An arginine sits on a loop of the hemoglobin-interacting domain-containing protein from Brevibacillus reuszeri, offering a positive charge beside a patch of aromatic side chains. Our binder, an antibody Fv, spans both features. All structures and binding outcomes here are computational predictions from a model, not measured results.

The target sequence, possibly a single domain of the protein: MPAPDVTATATASRDVVFTFSTDAEGEAWRTNITGIYIDGNNRNYLPYFTINNAGTLATDGMGWSAGSTFTFIVKSNGYRDVVKTVTIPS

The starting design: VH: QVQLQESGPGLVKPSETLSLTCTVSGGSISLDNYFWTWIRQSPGKGLEWIGHIIVSGRAEYNPSLKSRLTISIDTSKTQFSLKLSSVTAADTAIYYCVRPHFLVYTDIWGQGTMVTVSS VL: DIQMTQSPSSLSASVGDRVTITCQASQDIDDLLNWYQQKPGKAPKLLIYDANKLQTGVPSRFSGSGSGTDFTFTISSLQPEDIATYFCQHEDAVYIAFGGGTKVEIK

Modelled complex:
């Protein structure tokens, strides 16, 4: 199934935030997430992401490397992968 | 050059709390993507991961130790620490603090500190 | 919990010999396996990460292979300075497990 619209941003504190709709489709996608990966790395970083009740999935104090660009892959059972490239502020 | 140094008592009595501090010098503890880590090594169990903490204070613990274990971080003192309660002779080991980067393999190890649990 | 079974526990070999050490995971860990060298009185040193990638500054005689559950570490031509204990380590973002180690000696 195609994933809902998801946006990805980096914060000034160098966290990564995925934002998605809070409707039934966004909730169905979110509750089926099994992993969050960086392209080329088989480590599942999902445990470091916290779900906000405002439709976000974000790290808190992870401190992703300044000035680097990462391609995140969010996997959800029954949905196509969400692939987002994020540049971390310097 | 970043350096890690373990400190704390070398002798702890059974049933008491083992408390260790890792002091980080030559770098910052607050800005980098690191799992600030404790690992121990004993003749009986070899190398054993104790747990780690990230700058936000979020910690992950070895399930076998989790009920007795607290890891904390103090960015203002450039330190992170370990408390392990209700120790027994099985907790006798060399304790290392380690700075592995969670994306790029540049790990730095302290020299280790021997902790003996004995009456 | 993921358990790492490393073999042999010790071996003796001559300078120039090919040395092979194996590590088996209790479940599929993809390529998330590292190899460490520890000399007496020293902290472990990373040699190989993510099954087969050589750490910067490590001699090319060291290599690793495997994925899933079965992993191999090789020293292509043993040197006197390679006397050490070698450990495999599984590592992901939330958990670390070590093998029991292999003591390598020169005969």
């Amino acid at each position: 199934m195609p994933a809902p619209d998801v946006t990805a941003t980096a914060t000034a504190s160098r966290d990564v935030v995925f934002t998605f709709s809070t409707d039934a489709e966004g909730e169905a996608w979110r509750t089926n997430i099994t992993g969050i990966y960086i392209d080329g790395n088989n480590r599942n970083y999902l445990p470091y992401f916290t779900i906000n009740n405002a439709g976000t999935l974000a790290t808190d104090g992870m401190g992703w490397s300044a000035g680097s660009t990462f391609t995140f892959i969010v996997k959800s059972n029954g949905y196509r992968d969400v692939v987002k490239t994020v540049t971390i502020p310097s | 050059q970043v350096q890690l140094q373990e400190s704390g008592p070398g002798l702890v009595k059974p049933s008491e709390t083992l408390s260790l501090t890792c002091t980080v010098s030559g770098g910052s503890i607050s800005l980098d993507n690191y799992f600030w880590t404790w690992i121990r090594q004993s003749p009986g169990k070899g190398l054993e991961w104790i747990g780690h903490i990230i700058v936000s204070g979020r910690a992950e613990y070895n399930p076998s130790l989790k009920s007795r274990l607290t890891i904390s971080i103090d960015t203002s003192k450039t330190q992170f620490s370990l408390k392990l309660s209700s120790v027994t002779a099985a907790d006798t080991a060399i304790y290392y603090c380690v700075r592995p980067h969670f994306l790029v393999y540049t790990d730095i190890w302290g020299q280790g500190t021997m902790v003996t649990v004995s009456s | 919990d993921i358990q790492m079974t490393q073999s042999p526990s010790s071996l003796s070999a001559s300078v120039g010999d090919r040395v092979t050490i194996t590590c088996q995971a209790s479940q599929d860990i993809d390529d998330l396996l590292n190899w460490y060298q520890q000399k007496p009185g020293k902290a472990p040193k990373l040699l190989i990460y993510d099954a087969n990638k050589l750490q910067t500054g490590v001699p090319s005689r060291f290599s690793g292979s495997g994925s899933g559950t079965d992993f191999t570490f090789t020293i292509s031509s043993l040197q006197p300075e390679d006397i050490a204990t070698y450990f495999c380590q599984h590592e992901d973002a939330v958990y670390i497990a070590f093998g029991g180690g292999t003591k390598v000696e020169i005969k």

Numbering runs sequentially along each chain and follows no antibody convention. At the start, target R43 forms salt bridges with light-chain D50 and E91, target Y48 lies against both antibody chains, and CDR-H3 reaches target Y45, W64 and F70. Each step mutates the current lead, the best design so far.

## Step 1: Heavy-chain 35

What happens when heavy-chain F35A cuts a CDR-H1 ring down to a methyl group?

Result: The design ranks lower, so F35 stays. The phenylalanine rests against target Y48 and M62, whereas alanine only grazes Y48. Heavy-chain F102 picks up contact with Y48, apparently too little to replace the missing ring.

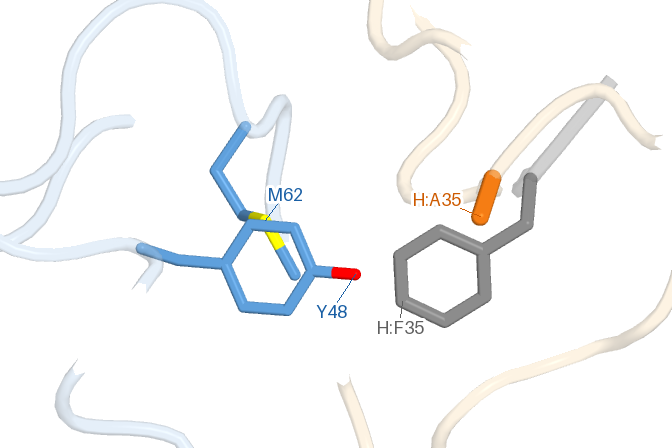
Heavy-chain F35A beside target Y48 and M62, with the old side chain gray, the new one orange and target residues blue. Throughout, dashed lines are the polar contacts of just the one model drawn; the text counts only contacts that most of the models share.

## Step 2: A larger ring in CDR-H3

What does the extra aromatic surface of heavy-chain F102W do?

Result: Predicted binding is about the same, and the current lead stands. Tryptophan keeps the backbone hydrogen bond to target Y45 and the packing against W64, while exchanging contact with M62 for packing against Y45. It looks like an even trade.

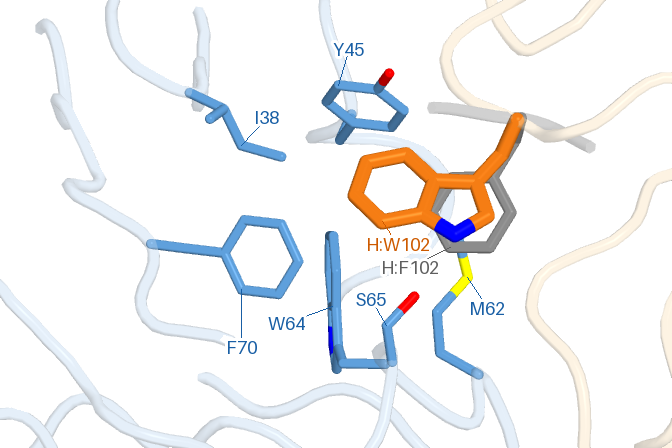
Heavy-chain F102W among target Y45, M62, W64 and F70.

## Step 3: Leucine at the same place

And if heavy-chain F102L removes the ring altogether?

Result: The ranking hardly moves, and F102 remains. Leucine also lies against target Y45 and W64 and preserves the backbone bond, while the backbone of heavy-chain L31 gains a hydrogen bond to target R14. Aromaticity seems dispensable at position 102.

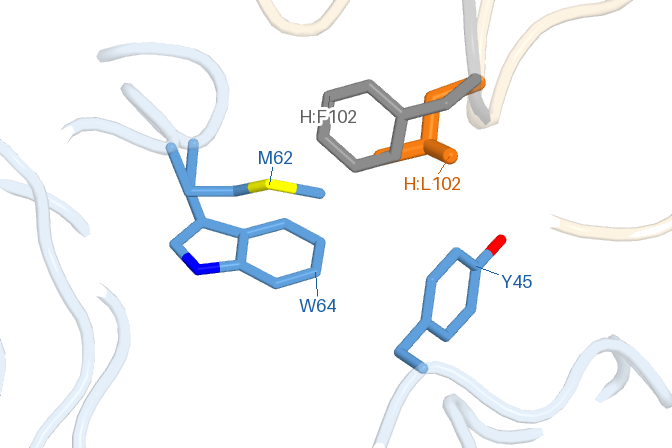
Heavy-chain F102L with target Y45, M62 and W64.

## Step 4: A tryptophan in each chain

How does the design fare with heavy-chain R58W in CDR-H2 and light-chain D50W in CDR-L2?

Result: It is far less likely to bind, by the model, and both mutations are dropped. Heavy-chain R58 ordinarily hydrogen-bonds to the backbone of target P47 and leans on Y48, while light-chain D50 pairs with target R43. The mutant cannot be placed reliably, so its contacts are unknown. Lost polar interactions or added bulk at either position could be responsible.

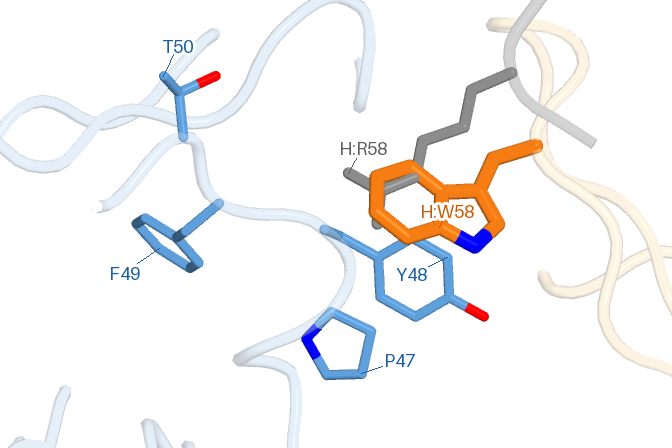
Heavy-chain R58W near target P47, Y48, F49 and T50.

## Step 5: Moving a charge along CDR-H1

What if heavy-chain D32G and N33D shift an aspartate along the loop, leaving glycine behind?

Result: The pair is predicted to bind more tightly and enters the current lead. Heavy-chain N33 contacts target G63, W64 and S65; D33 concentrates on S65, hydrogen-bonding to its backbone and side chain. Position 32 makes only glancing contact either way.

The CDR-H3 backbone gains hydrogen bonds to target N41 and R43, although heavy-chain F35 leaves target M62 and light-chain D50 loses its salt bridge. Glycine's flexibility may help the aspartate settle, but their contributions cannot be separated.

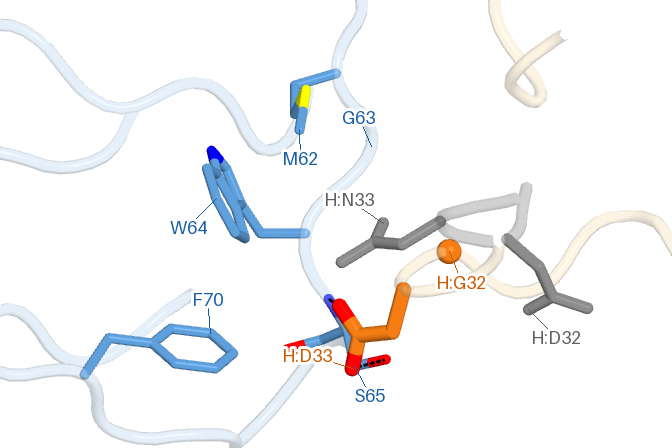
Heavy-chain D32G and N33D beside target M62, G63, W64 and S65.

## Step 6: Arginine in CDR-H2

What follows when heavy-chain I54R replaces a branched hydrocarbon with a long, charged side chain?

Result: The mutation is expected to reduce affinity sharply and is discarded. Isoleucine fits against target Y48 and M62, but arginine merely brushes P47 and Y48. Target Y48 also loses its hydrogen bond with heavy-chain H52 and its packing with heavy-chain R58 and light-chain V94, suggesting that the whole cradle around this tyrosine is disturbed.

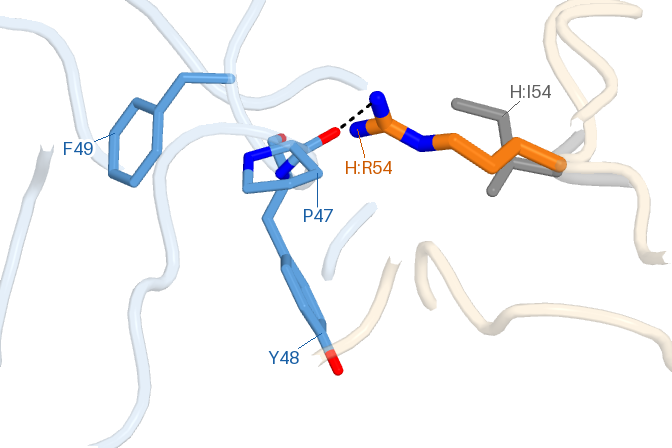
Heavy-chain I54R near target P47, Y48 and F49, with the old binder laid onto the new pose.

## Step 7: A ring in CDR-L1

How does phenylalanine compare with leucine in light-chain L32F?

Result: The variant ranks lower, and leucine is retained. Both residues lie against target N42 and R43. Light-chain D92 gains a hydrogen bond to the backbone of target N44, but heavy-chain Y105 loses its packing against R43. The rigid ring may suit this loop less well, though its own contacts do not show why.

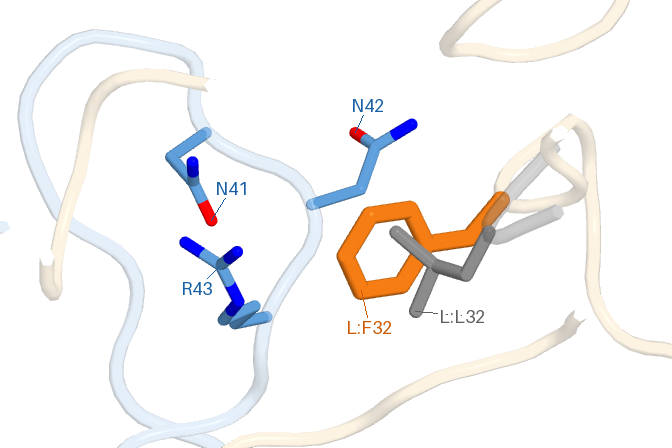
Light-chain L32F with target N41, N42 and R43.

## Step 8: An aspartate in each chain

What comes of adding negative charge through heavy-chain Y105D in CDR-H3 and light-chain L32D?

Result: This design is predicted to bind far more weakly and is set aside. Both original side chains press against target R43. Heavy-chain D105 finds no stable partner, light-chain D32 keeps only target N42, and heavy-chain F102 loses its backbone bonds to target R43 and Y45. Arginine has a hydrocarbon stem as well as a charged tip, and these positions probably serve it better with nonpolar surface.

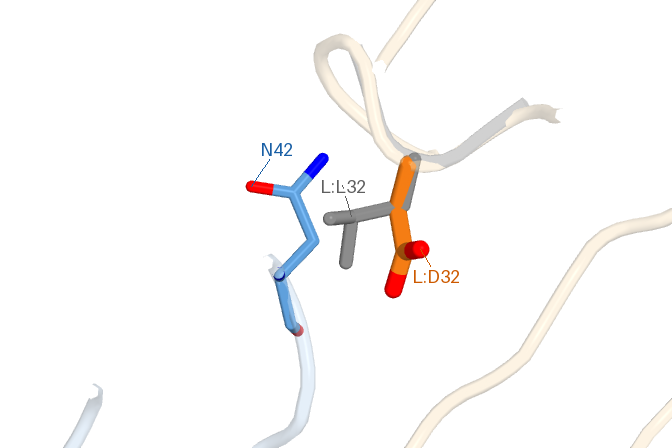
Light-chain L32D beside target N42, with the old binder laid onto the new pose.

## Step 9: Light-chain 30

Does removing a CDR-L1 charge with light-chain D30L make a difference?

Result: The ranking is essentially unchanged, so D30 stays. Leucine makes fuller contact with target N42, and target R43 gains bonds to heavy-chain Y105 and light-chain D50. Meanwhile, CDR-H3 backbone bonds to target N41 and R43 disappear, perhaps cancelling the gains.

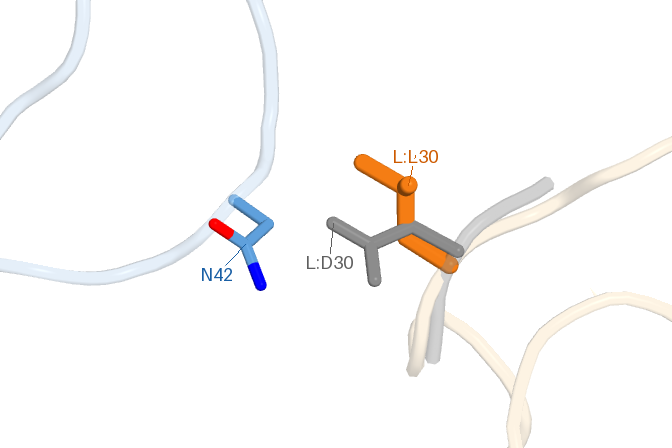
Light-chain D30L next to target N42.

## Step 10: Leucine in a new setting

Does heavy-chain F102L behave differently now that CDR-H1 has changed?

Result: Again it ranks about level and is not adopted. Leucine holds target Y45 and W64 but gives up M62 and the backbone bond to R43. Light-chain D50 regains its salt bridge to that arginine, which may compensate.

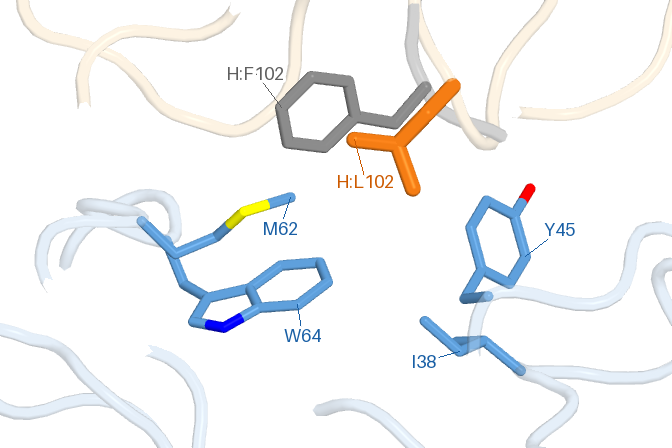
Heavy-chain F102L among target I38, Y45, M62 and W64.

## Step 11: Exchanging ring and acid

What if heavy-chain D33F and F102D swap side chains between CDR-H1 and CDR-H3?

Result: The design is about as likely to bind, by the model, and the current lead is kept. Heavy-chain F33 gives up the bonds to target S65 but covers Y45, M62 and W64, much as F102 does in the current lead. Heavy-chain D102 forms a salt bridge with target R43 and a hydrogen bond to Y45. The hydrophobic patch apparently accepts a ring from either loop.

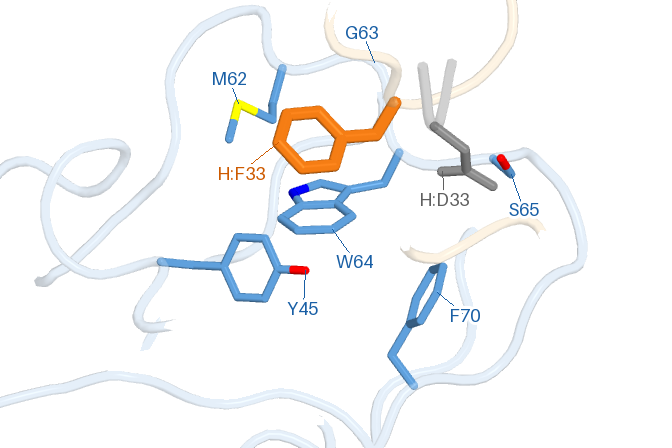
Heavy-chain D33F with target Y45, M62, G63, W64 and S65.

## Step 12: A shorter acid in CDR-L3

Light-chain E91D keeps the charge and removes one methylene group; does that matter?

Result: The mutation is expected to enhance affinity and joins the current lead. Aspartate retains the salt bridge to target R43 and now packs against it too. Light-chain A93 shifts its packing from target Y48 to R43, while heavy-chain F102 and L103 gain packing with target F70 and N41, respectively. The shorter acid may draw the target loop closer.

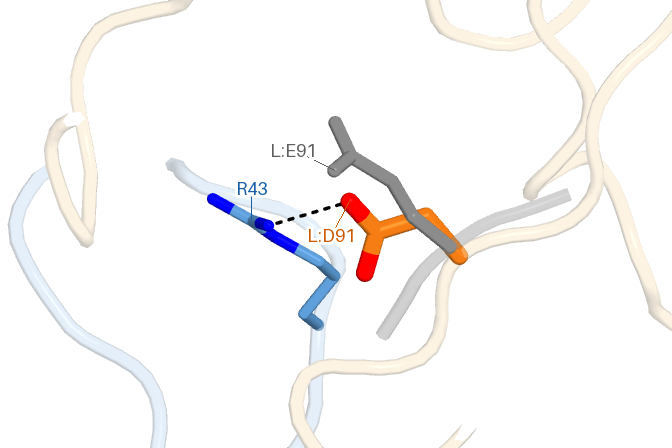
Light-chain E91D beside target R43.

## Step 13: Nonpolar surface on both chains

How does heavy-chain E60I in CDR-H2 perform alongside light-chain L32F?

Result: The combination is predicted to bind more weakly, and neither mutation is kept. Isoleucine turns a faint contact with target Y48 into packing, and phenylalanine again meets target N42 and R43. However, CDR-H3 loses its new packing against target F70 and N41. The outcome agrees with L32F alone, leaving the effect of E60I uncertain.

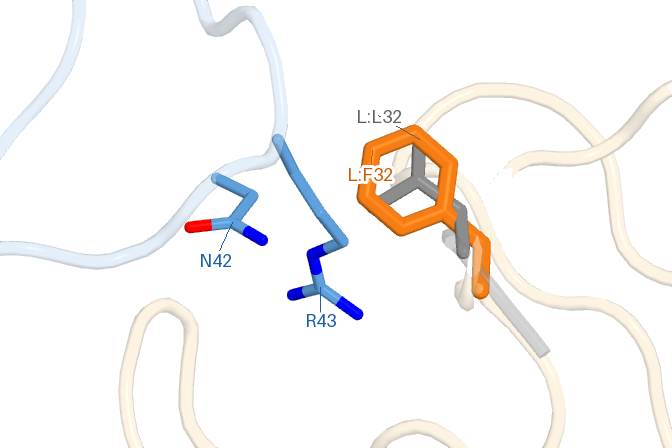
Light-chain L32F against target N42 and R43.

## Step 14: Reshaping CDR-H3

What do heavy-chain F102M and L103I achieve by changing shape while staying nonpolar?

Result: Expected affinity is much the same, and the current lead carries on. Methionine preserves the backbone bonds and the contacts with target M62 and W64, but misses F70. Isoleucine keeps target I38 and F70 while trading packing at N41 and Y45 for W64. Similar overall coverage may explain the tie.

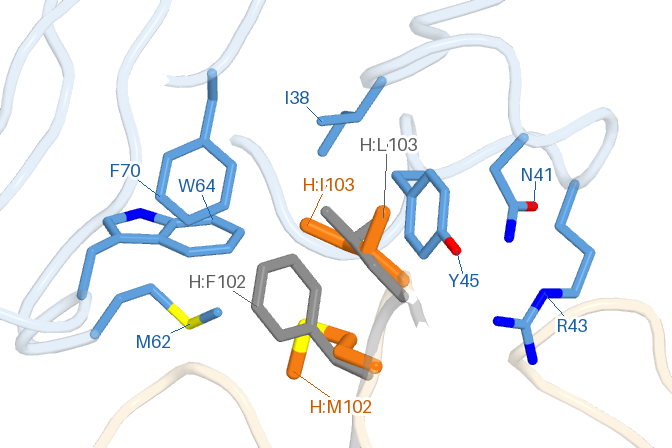
Heavy-chain F102M and L103I among target I38, N41, Y45, M62, W64 and F70.

## Step 15: Across the heavy-chain loops

What is the joint effect of heavy-chain L31N, V55Y and Y105L, one in each CDR?

Result: The design ranks higher and becomes the current lead. Heavy-chain N31 only skims the target, as leucine does. Y55 settles against target G63, which valine scarcely reaches; glycine leaves its backbone accessible to a flat ring. L105 maintains the packing against target R43.

That arginine also regains light-chain D50 and bonds to the backbone of light-chain D91, while losing its bond to heavy-chain F102. No single mutation can be given the credit.

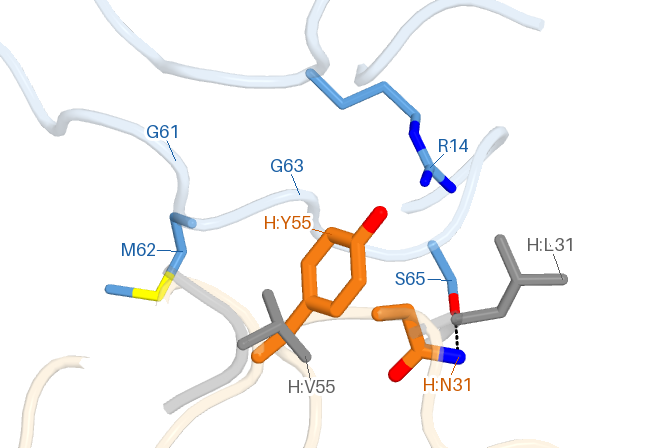
Heavy-chain V55Y and L31N near target R14, G61, M62, G63 and S65.

## Step 16: Neutral polar residues in CDR-H1

Where do heavy-chain G32N and D33S leave the design?

Result: It is less likely to bind, by the model, so G32 and D33 remain. In the current lead, glycine makes backbone-to-backbone hydrogen bonds with target M62 and G63, which asparagine hardly contacts. Serine bonds to the backbone of target G63 in place of aspartate's bonds to S65. Either loss could loosen the pairing of these loops.

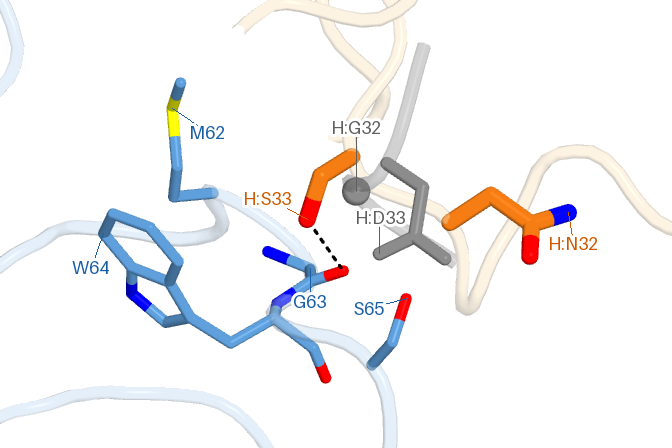
Heavy-chain G32N and D33S alongside target M62, G63, W64 and S65.

## Step 17: Heavy-chain 103

What does trimming one carbon with heavy-chain L103V do?

Result: Predicted binding weakens, and leucine stays. Leucine reaches target I38, D39, N41, Y45 and F70. Valine keeps the backbone bond to N41 but packs only against I38. Since isoleucine is tolerated alongside F102M, reach seems to matter more than branching.

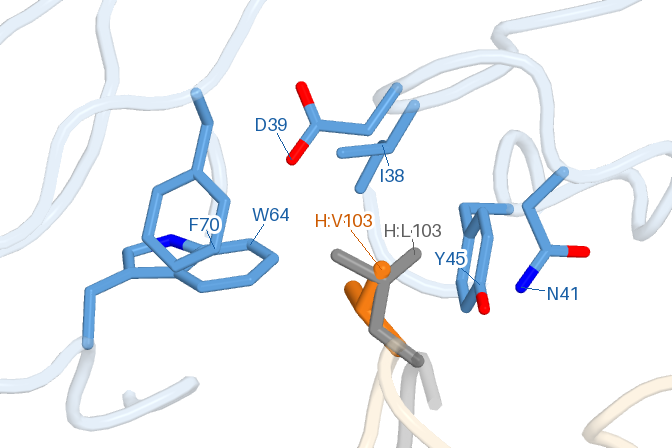
Heavy-chain L103V among target I38, D39, N41, Y45 and F70.

## Step 18: Adding hydroxyl groups

How does the interface respond to heavy-chain F102Y together with light-chain V94T in CDR-L3?

Result: The pair ranks far lower and is rejected. Threonine keeps valine's contacts with target P47 and Y48. Tyrosine retains target F70 but loses Y45 and W64, and heavy-chain L103 loses its hold on target I38, D39 and N41. A poorly accommodated tyrosine hydroxyl is a plausible cause, although neither mutation is tested alone.

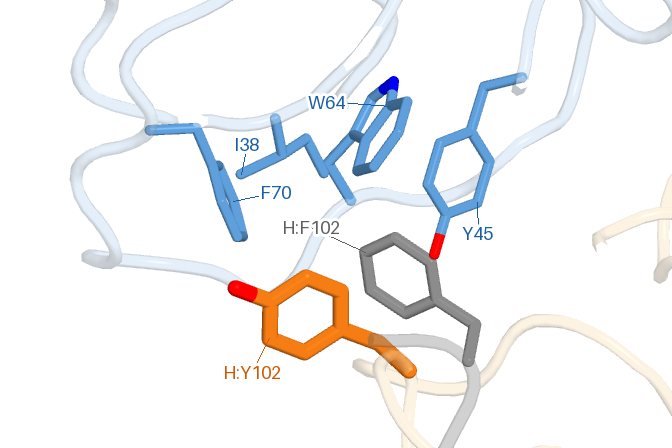
Heavy-chain F102Y with target I38, Y45, W64 and F70.

## What this target wants

The best design overall comes from step 15. It carries heavy-chain L31N, D32G, N33D, V55Y and Y105L with light-chain E91D, ranks far higher than the start, and has a confidently predicted interface.

Its sequence: VH: QVQLQESGPGLVKPSETLSLTCTVSGGSISNGDYFWTWIRQSPGKGLEWIGHIIYSGRAEYNPSLKSRLTISIDTSKTQFSLKLSSVTAADTAIYYCVRPHFLVLTDIWGQGTMVTVSS VL: DIQMTQSPSSLSASVGDRVTITCQASQDIDDLLNWYQQKPGKAPKLLIYDANKLQTGVPSRFSGSGSGTDFTFTISSLQPEDIATYFCQHDDAVYIAFGGGTKVEIK

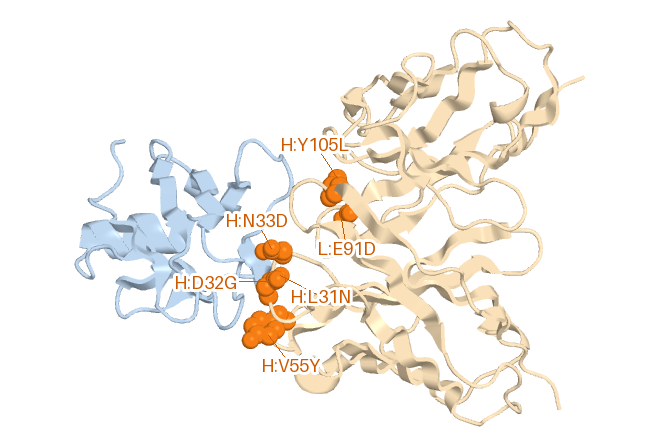
The whole final complex, with the target pale blue, the binder pale orange and side chains that differ from the start as orange spheres.

Around target R43, the predictions favor a short acid at light-chain 91, supported by light-chain D50, with uncharged packing from light-chain L32 and a leucine or tyrosine at heavy-chain 105. Around target Y48, they favor the ring of heavy-chain F35 and the compact, nonpolar I54, with heavy-chain H52 and R58 supplying hydrogen bonds nearby. Along target M62 to S65, the preferred arrangement combines heavy-chain G32 for backbone pairing, D33 as a hydrogen-bond acceptor and Y55 for packing, though each arrives with other mutations.

The target's aromatic patch calls for a nonpolar side chain with leucine's reach at heavy-chain 103. Heavy-chain 102 is more permissive, accepting several hydrophobic shapes and even aspartate when position 33 supplies the ring.

The predictions argue against shrinking heavy-chain 35 or 103, arginine at heavy-chain 54, and phenylalanine at light-chain 32. They also disfavor, as pairs, tryptophans at heavy-chain 58 and light-chain 50, hydroxyls at heavy-chain 102 and light-chain 94, and acids at heavy-chain 105 and light-chain 32.